Mutating a Minibinder Against a DUF739 Domain-Containing Protein

Our target is a DUF739 domain-containing protein from Bacillota.

Here is the target sequence: MTVIYDYSKLRGLIKEYFGTMKYFANYLGISETSLNLRLQNKLPFKQDEIYKSLIGFKKNGEDLDKIFFCNQLLGKIKAIFMMT

And here is the minibinder we start from: SLSPEERFVLFAKANIFGVINEMAFAPGGKLSERKKRKYVALFNELLEKAKDNPELRADLEAIIRLVEQ

Here is the predicted structure of the unmutated complex.
């Protein structure tokens, strides 16, 4: 299954709060190469990476779906939560 | 800065979305049985701690159902 997320907001936050991809990758504890693979939709962001990012951007859970997910996955998440 | 309660809710939501991401990249959208047991145990633990947050509890119950299918 190929997943295509729009990371435009994430890239803007990286620039605003960390300046560079290299500094943000260091903050997350991964290589810049690994970060680029995630941004290219080759690998998923992991739970701890998502959590650290939101802490680093000083965001709450309300912005999570806008930063780390695209409209396709957002629709899937909404369907899951509305079924409860 | 976030309160301890806000940090807990953020942690729980980050885990929910991280597991959904892992499933989206997994073959057939399925986790191994070992991963299913690991994540269900995590989410049940978070459920115990979310007793005063019905919206978060609903999200946790939903992810458990998704992981188990």
């Amino acid at each position: 299954m190929t997943v295509i997320y729009d990371y435009s907001k994430l890239r803007g936050l990286i620039k605003e709060y960390f300046g560079t991809m290299k500094y943000f990758a260091n903050y997350l504890g991964i290589s810049e190469t690994s970060l680029n693979l995630r941004l290219q939709n080759k690998l998923p962001f992991k739970q701890d990476e998502i959590y650290k990012s939101l802490i680093g951007f000083k965001k709450n859970g309300e912005d999570l779906d806008k930063i780390f997910f695209c409209n396709q996955l957002l629709g899937k998440i909404k369907a899951i939560f509305m079924m409860t | 800065s976030l309160s301890p309660e806000e940090r807990f809710v953020l942690f729980a939501k980050a885990n929910i979305f991280g597991v959904i991401n892992e499933m989206a990249f997994a073959p057939g959208g399925k986790l191994s049985e070992r991963k299913k047991r690991k994540y269900v145990a995590l989410f049940n633990e978070l459920l115990e701690k979310a007793k005063d947050n019905p919206e978060l509890r609903a999200d946790l119950e939903a992810i458990i159902r998704l992981v188990e299918q």

All structures and binding outcomes here are computed predictions, with no experiment behind them.

We begin with N15H, in the binder's first helix, where Asn15 rests against the target's Gln47. With this mutation assessed, the binder is predicted to perform like the starting design. Histidine meets the same glutamine, which suggests that either polar side chain can serve here. We keep the asparagine.

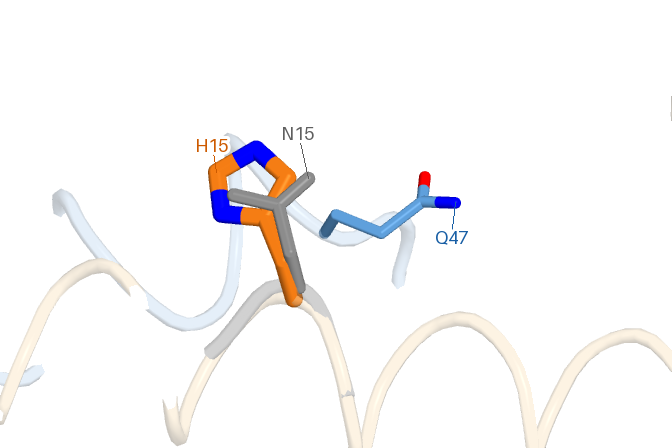
Here is N15H beside the target's Gln47, with the old side chain in gray, the new one in orange and target residues in blue. Throughout, dashed lines are the polar contacts of just the one model drawn; the description keeps to bonds found in a majority of the models.

The second trial makes two mutations in that helix, L10F/E22L. The binder's Leu10 lies against the target's Tyr51, Leu54, Ile55 and Asn60, while its Glu22 only grazes the target's Pro44 and Gln47. Modified in this way, the binder sees its predicted affinity fall sharply. No reliable bound arrangement emerges, so we have no new contacts to inspect. A bulkier ring or the loss of a charge could be responsible, but we cannot separate them, and we keep neither.

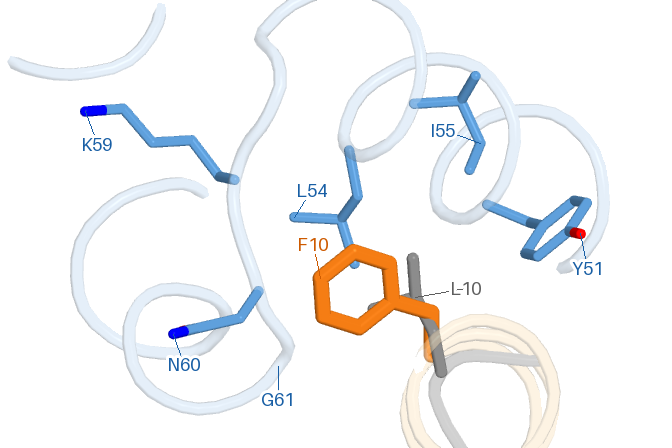
This is L10F among the target's Tyr51, Leu54, Ile55 and Asn60.

Next door is F11Y, where the binder's Phe11 leans on the target's Tyr51. When introduced into this binder, the mutation has little effect on predicted binding. Tyrosine keeps the same partner, so the ring probably does the work and the hydroxyl adds little. We stay with the starting design.

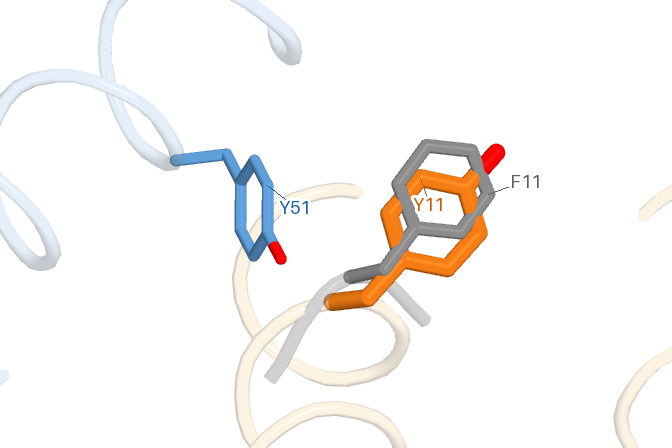
F11Y appears beside the target's Tyr51.

Now take F25K/A62I. The binder's Phe25, in the first helix, nestles among the target's Val3, Tyr5 and the loop from Asn41 to Pro44. Its Ala62, in the third helix, touches the target's Phe81. If we apply the pair, binding is expected to go down steeply. The complex can no longer be modelled with confidence. Trading a well-surrounded ring for a charge is a plausible cause, although the larger side chain at 62 may share the blame. Both mutations are dropped.

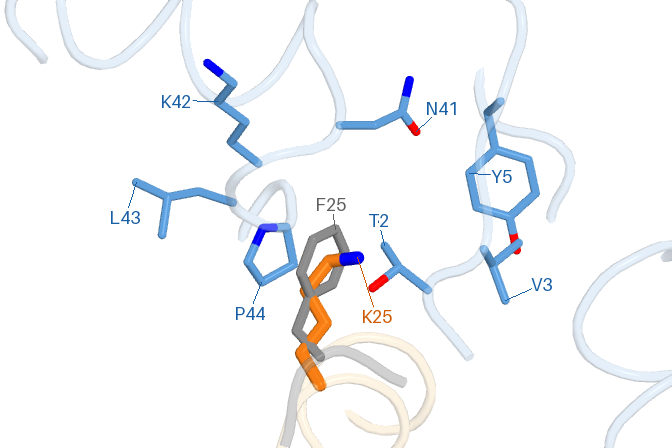
Here is F25K with the target's Val3, Tyr5 and Asn41 through Pro44.

With L10Y we return to the binder leucine that meets the target's Tyr51, Leu54, Ile55 and Asn60. On assessment, this binder is predicted to perform about as well as the best design so far. Tyrosine holds on to Tyr51 and Leu54 and reaches the target's Lys58 in place of Ile55 and Asn60. Apparently there is room for a ring, so size alone is an unlikely explanation for the result with L10F/E22L. Leucine stays.

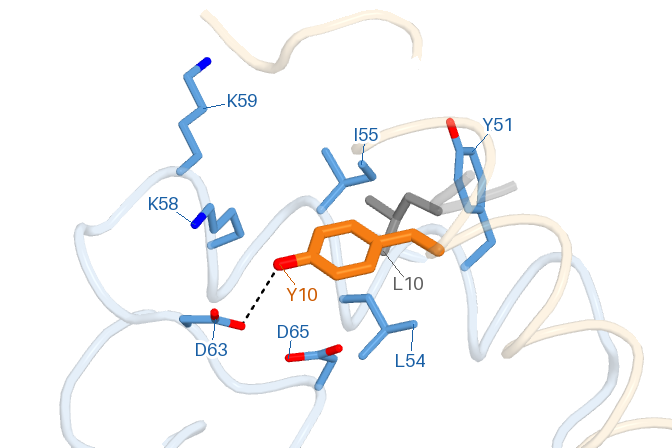
L10Y is shown near the target's Tyr51, Leu54, Ile55 and Lys58.

The sixth trial is A14D. The binder's Ala14, in the first helix, sets its methyl group against the target's Ile50 and Tyr51. Through this one change, predicted affinity falls a long way, and no convincing complex is found. The likely reason is that aspartate brings extra bulk and a charge to a close, nonpolar contact, where it would shed water with little in return. We keep alanine.

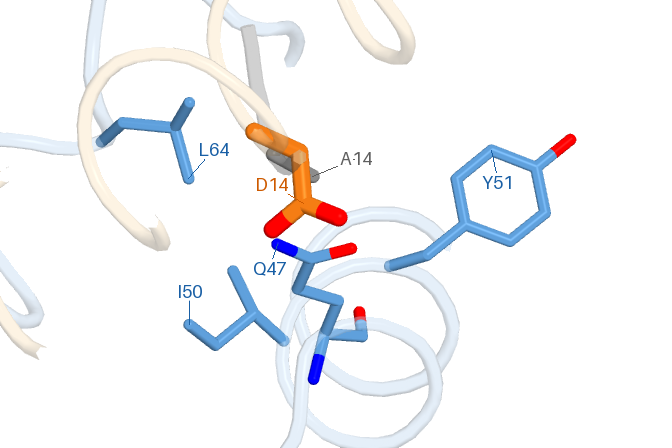
We see A14D with the target's Gln47, Ile50, Tyr51 and Leu64.

In the binder's second helix, Y39H replaces a tyrosine that forms a hydrogen bond with the target's Gln47. Once introduced, it leaves predicted binding much as it was. The shorter histidine loses the bond and only brushes the glutamine, so that bond seems dispensable. With nothing gained, tyrosine remains.

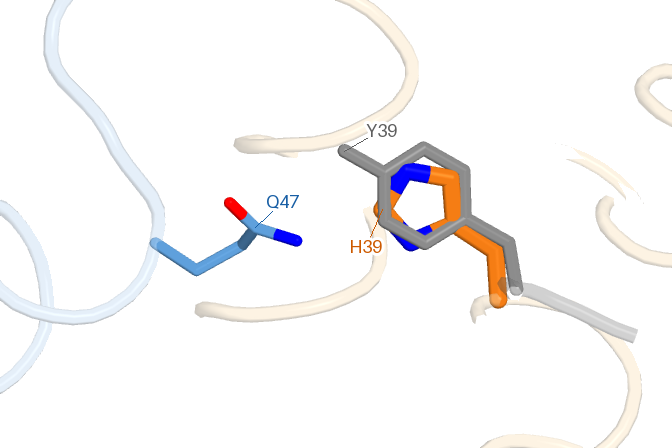
This is Y39H next to the target's Gln47.

Back in the first helix, we try G18I. The binder's Gly18 has only glancing contact with the target's Phe45, Gln47 and Ile50. If isoleucine is put here, binding is predicted to go down. The new side chain presses against the target's Lys46, Gln47 and Ile50, and the binder shifts. Its Leu2 picks up the target's Ile55, Lys58 and Lys59, but its Asn21 loses packing with Tyr5, and its Phe25 lets go of Asn41 and Leu43. Glycine probably allows a close approach that a branched side chain obstructs, and we retain it.

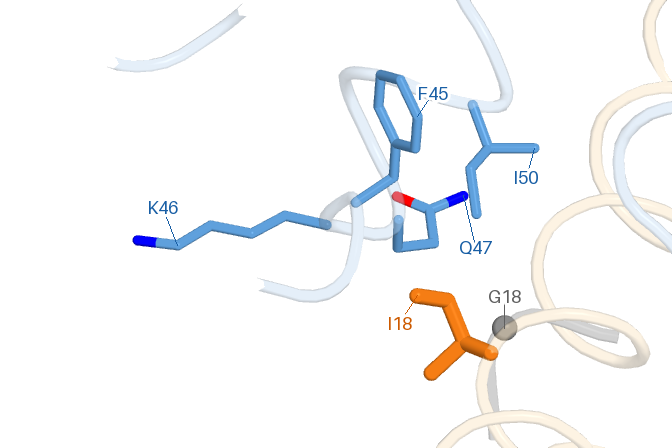
G18I appears with the target's Phe45, Lys46, Gln47 and Ile50.

D59L takes us to the third helix, where the binder's Asp59 lies against the target's Phe81. When we assess it, the binder is predicted to roughly match the best design so far. Leucine touches the same ring. You might expect a greasy side chain to suit phenylalanine better, but that alone seems to bring no advantage, so we still have our starting sequence.

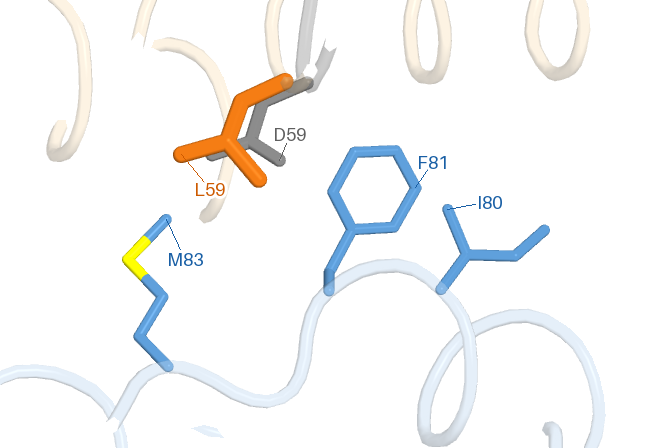
Here is D59L by the target's Ile80, Phe81 and Met83.

The tenth trial is F11Y/F17H, both in the first helix. The binder's Phe11 touches the target's Tyr51, and its Phe17 touches the target's Leu64, Asp65 and Phe69. With the binder modified through this pair, its predicted affinity rises. Tyr11 stays on Tyr51, while His17 keeps Leu64 and exchanges its other partners for the target's Ile77 and Phe81. Elsewhere, the binder's Ala24 gains the target's Leu73, as its Ile20 loses Ile77 and its Ala62 loses Phe81. Since F11Y alone changes little, the smaller, more polar ring at 17 is the likelier cause, though the two may cooperate. We carry both forward.

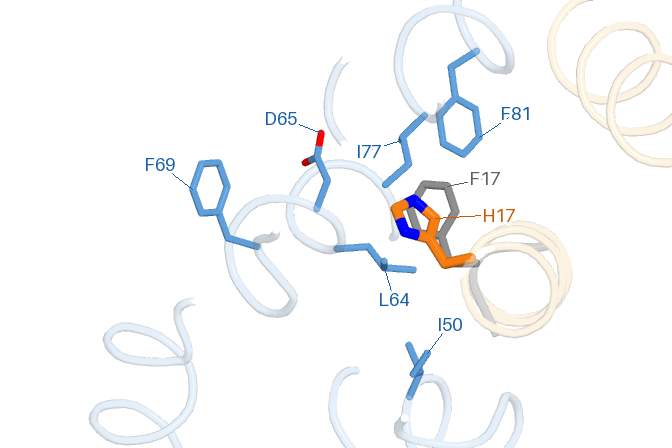
F17H is shown among the target's Leu64, Asp65, Phe69, Ile77 and Phe81.

On that background comes L10H, with the binder's Leu10 still against the target's Tyr51, Leu54, Ile55 and Asn60. When introduced, this mutation impairs predicted binding. Histidine keeps Tyr51 and even makes a hydrogen bond to Asn60, but it gives up both Leu54 and Ile55. The tolerated tyrosine retains Leu54, so the position seems to need some hold on this nonpolar patch. We go on with leucine.

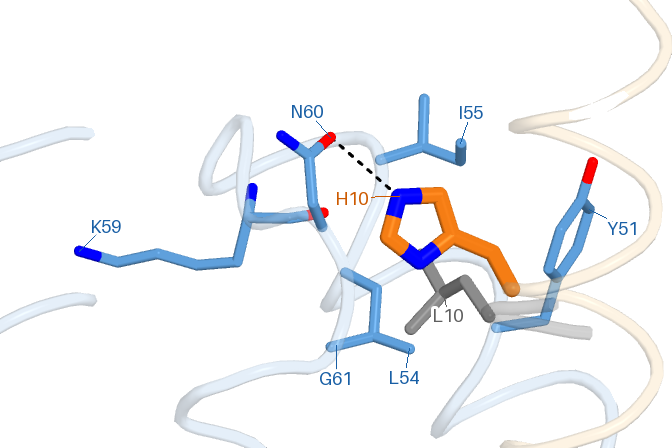
This is L10H with the target's Tyr51, Leu54, Ile55 and Asn60.

Now consider D59N, at the binder aspartate beside the target's Phe81. If this mutation is applied, binding is predicted to go up substantially. Asparagine keeps the Phe81 contact and forms a hydrogen bond with the backbone of the target's Ile80, while the binder's Ile20 regains the target's Ile77. An amide can donate a hydrogen bond to a backbone carbonyl, which neither charged aspartate nor leucine can do with its side chain. Leucine also removes the charge, without benefit on the earlier background, so the new bond is the more persuasive explanation. This becomes the best design so far.

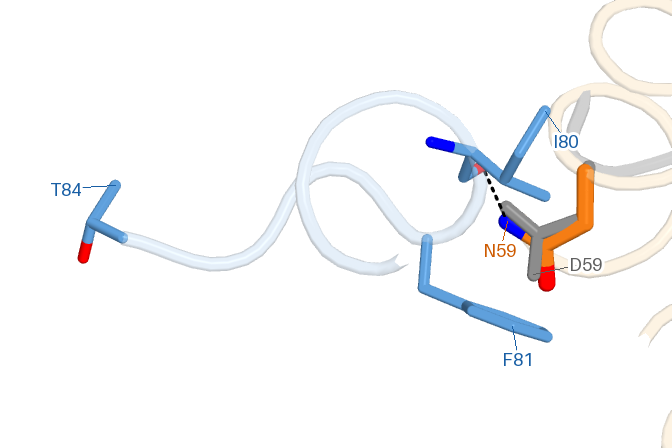
We see D59N alongside the target's Ile80, Phe81 and Thr84.

One turn along the third helix is A62D. The binder's Ala62 now rests on the target's Ile80. Assessed with this mutation, the binder is predicted to underperform the best design so far. Aspartate still touches Ile80, and the binder's Ile16 joins it there, so lost contact does not explain the drop. More likely, a carboxylate is a poor neighbor for isoleucine's hydrocarbon. We set it aside.

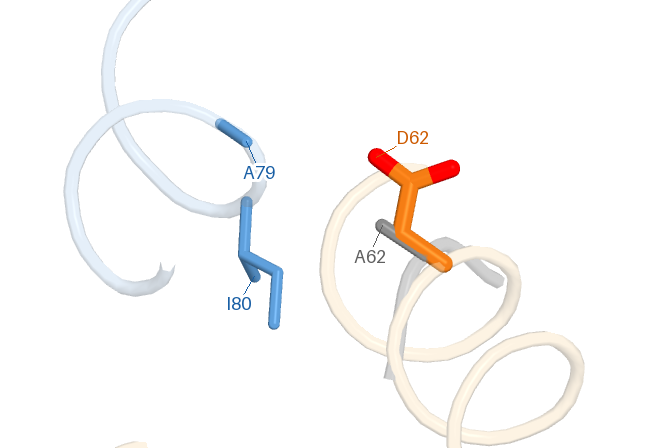
A62D appears next to the target's Ala79 and Ile80.

A62L changes that same binder alanine facing the target's Ile80. Through this modification, predicted affinity holds steady. Leucine maintains the contact, while the binder's Val19 gains the target's Gln47 and its Lys13 loses the target's Gly61. Since a larger side chain fits, aspartate's trouble is probably its charge. The extra bulk earns nothing, though, and alanine stays.

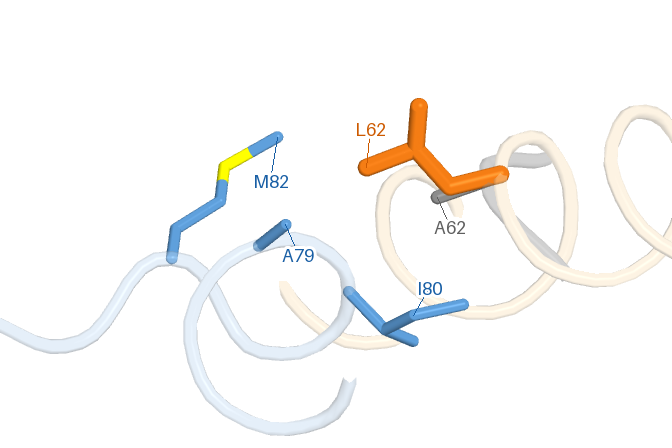
Here is A62L with the target's Ala79, Ile80 and Met82.

In the first helix we turn to N21S. The binder's Asn21 makes a hydrogen bond to the target's Tyr5 and sits against both that ring and the target's Pro44. When introduced into this binder, serine improves predicted binding. It keeps the bond and the contact with Tyr5 but leaves Pro44. The binder's His17 now also bonds to Tyr5 and meets the target's Phe68, giving up Ile77 and Phe81, and the target's Asn60 passes from the binder's Leu10 to its Leu2. Perhaps the shorter side chain makes room for histidine to share the tyrosine. We keep this mutation.

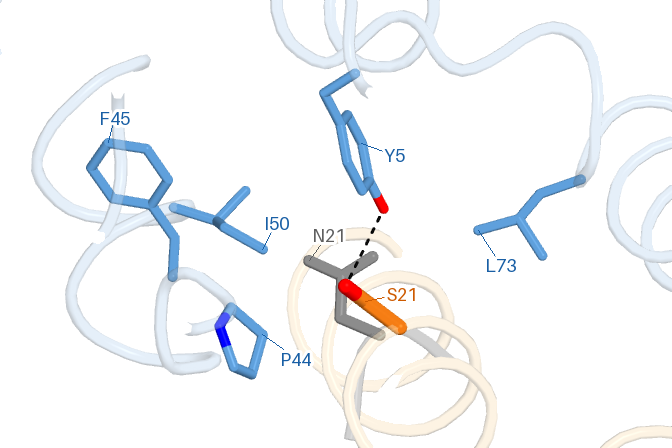
N21S is shown with the target's Tyr5, Pro44, Phe45, Ile50 and Leu73.

Then there is F25R, replacing the binder ring that lies among the target's Val3, Tyr5 and Asn41 through Pro44. If we apply it, binding is expected to go down sharply. No trustworthy bound structure results. This time position 25 changes alone, which supports the inference that a flexible, charged side chain cannot replace the ring's broad packing, and fits what we see with F25K/A62I. Phenylalanine stays.

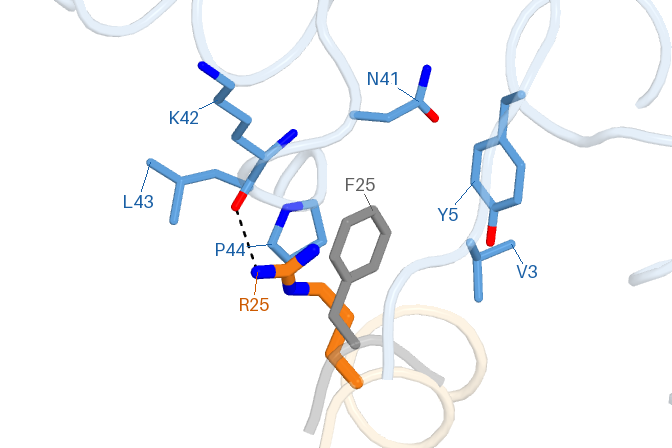
This is F25R among the target's Val3, Tyr5 and Asn41 through Pro44.

The best design overall therefore carries F11Y/F17H/N21S/D59N. It is predicted to bind far better than the start, and its interface is modelled with confidence.

Here is its sequence: SLSPEERFVLYAKANIHGVISEMAFAPGGKLSERKKRKYVALFNELLEKAKDNPELRANLEAIIRLVEQ

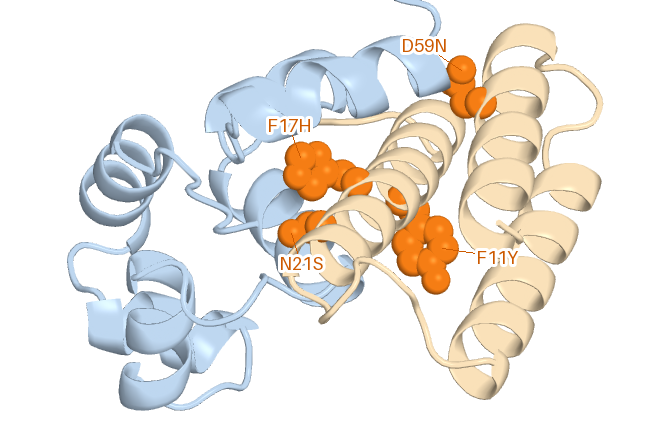
The whole final complex shows the target in pale blue and the binder in pale orange, with side chains that differ from the start as orange spheres.

So what does this target want from a binder? The predictions favor a first helix with a close-fitting, largely nonpolar face. That means phenylalanine at binder position 25 against the target's Val3, Tyr5 and neighboring loop, and leucine or tyrosine at 10 reaching the target's Tyr51 and Leu54. It also means small residues, alanine at 14 and glycine at 18, near the target's Ile50.

Alongside that packing, they favor well-placed hydrogen bonds. In the final model, the binder's His17 bonds to the target's Tyr5 and Asp65, its Ser21 shares Tyr5, and its Asn59 ties the third helix to the backbone of the target's Ile80. There is some freedom elsewhere on the binder: phenylalanine or tyrosine at 11, asparagine or histidine at 15, tyrosine or histidine at 39, and alanine or leucine at 62.

What the predictions advise against is a positive charge in place of the ring at 25, aspartate at 14 or 62, bulk at 18, and a polar side chain at 10 that gains a hydrogen bond at the cost of its nonpolar contacts.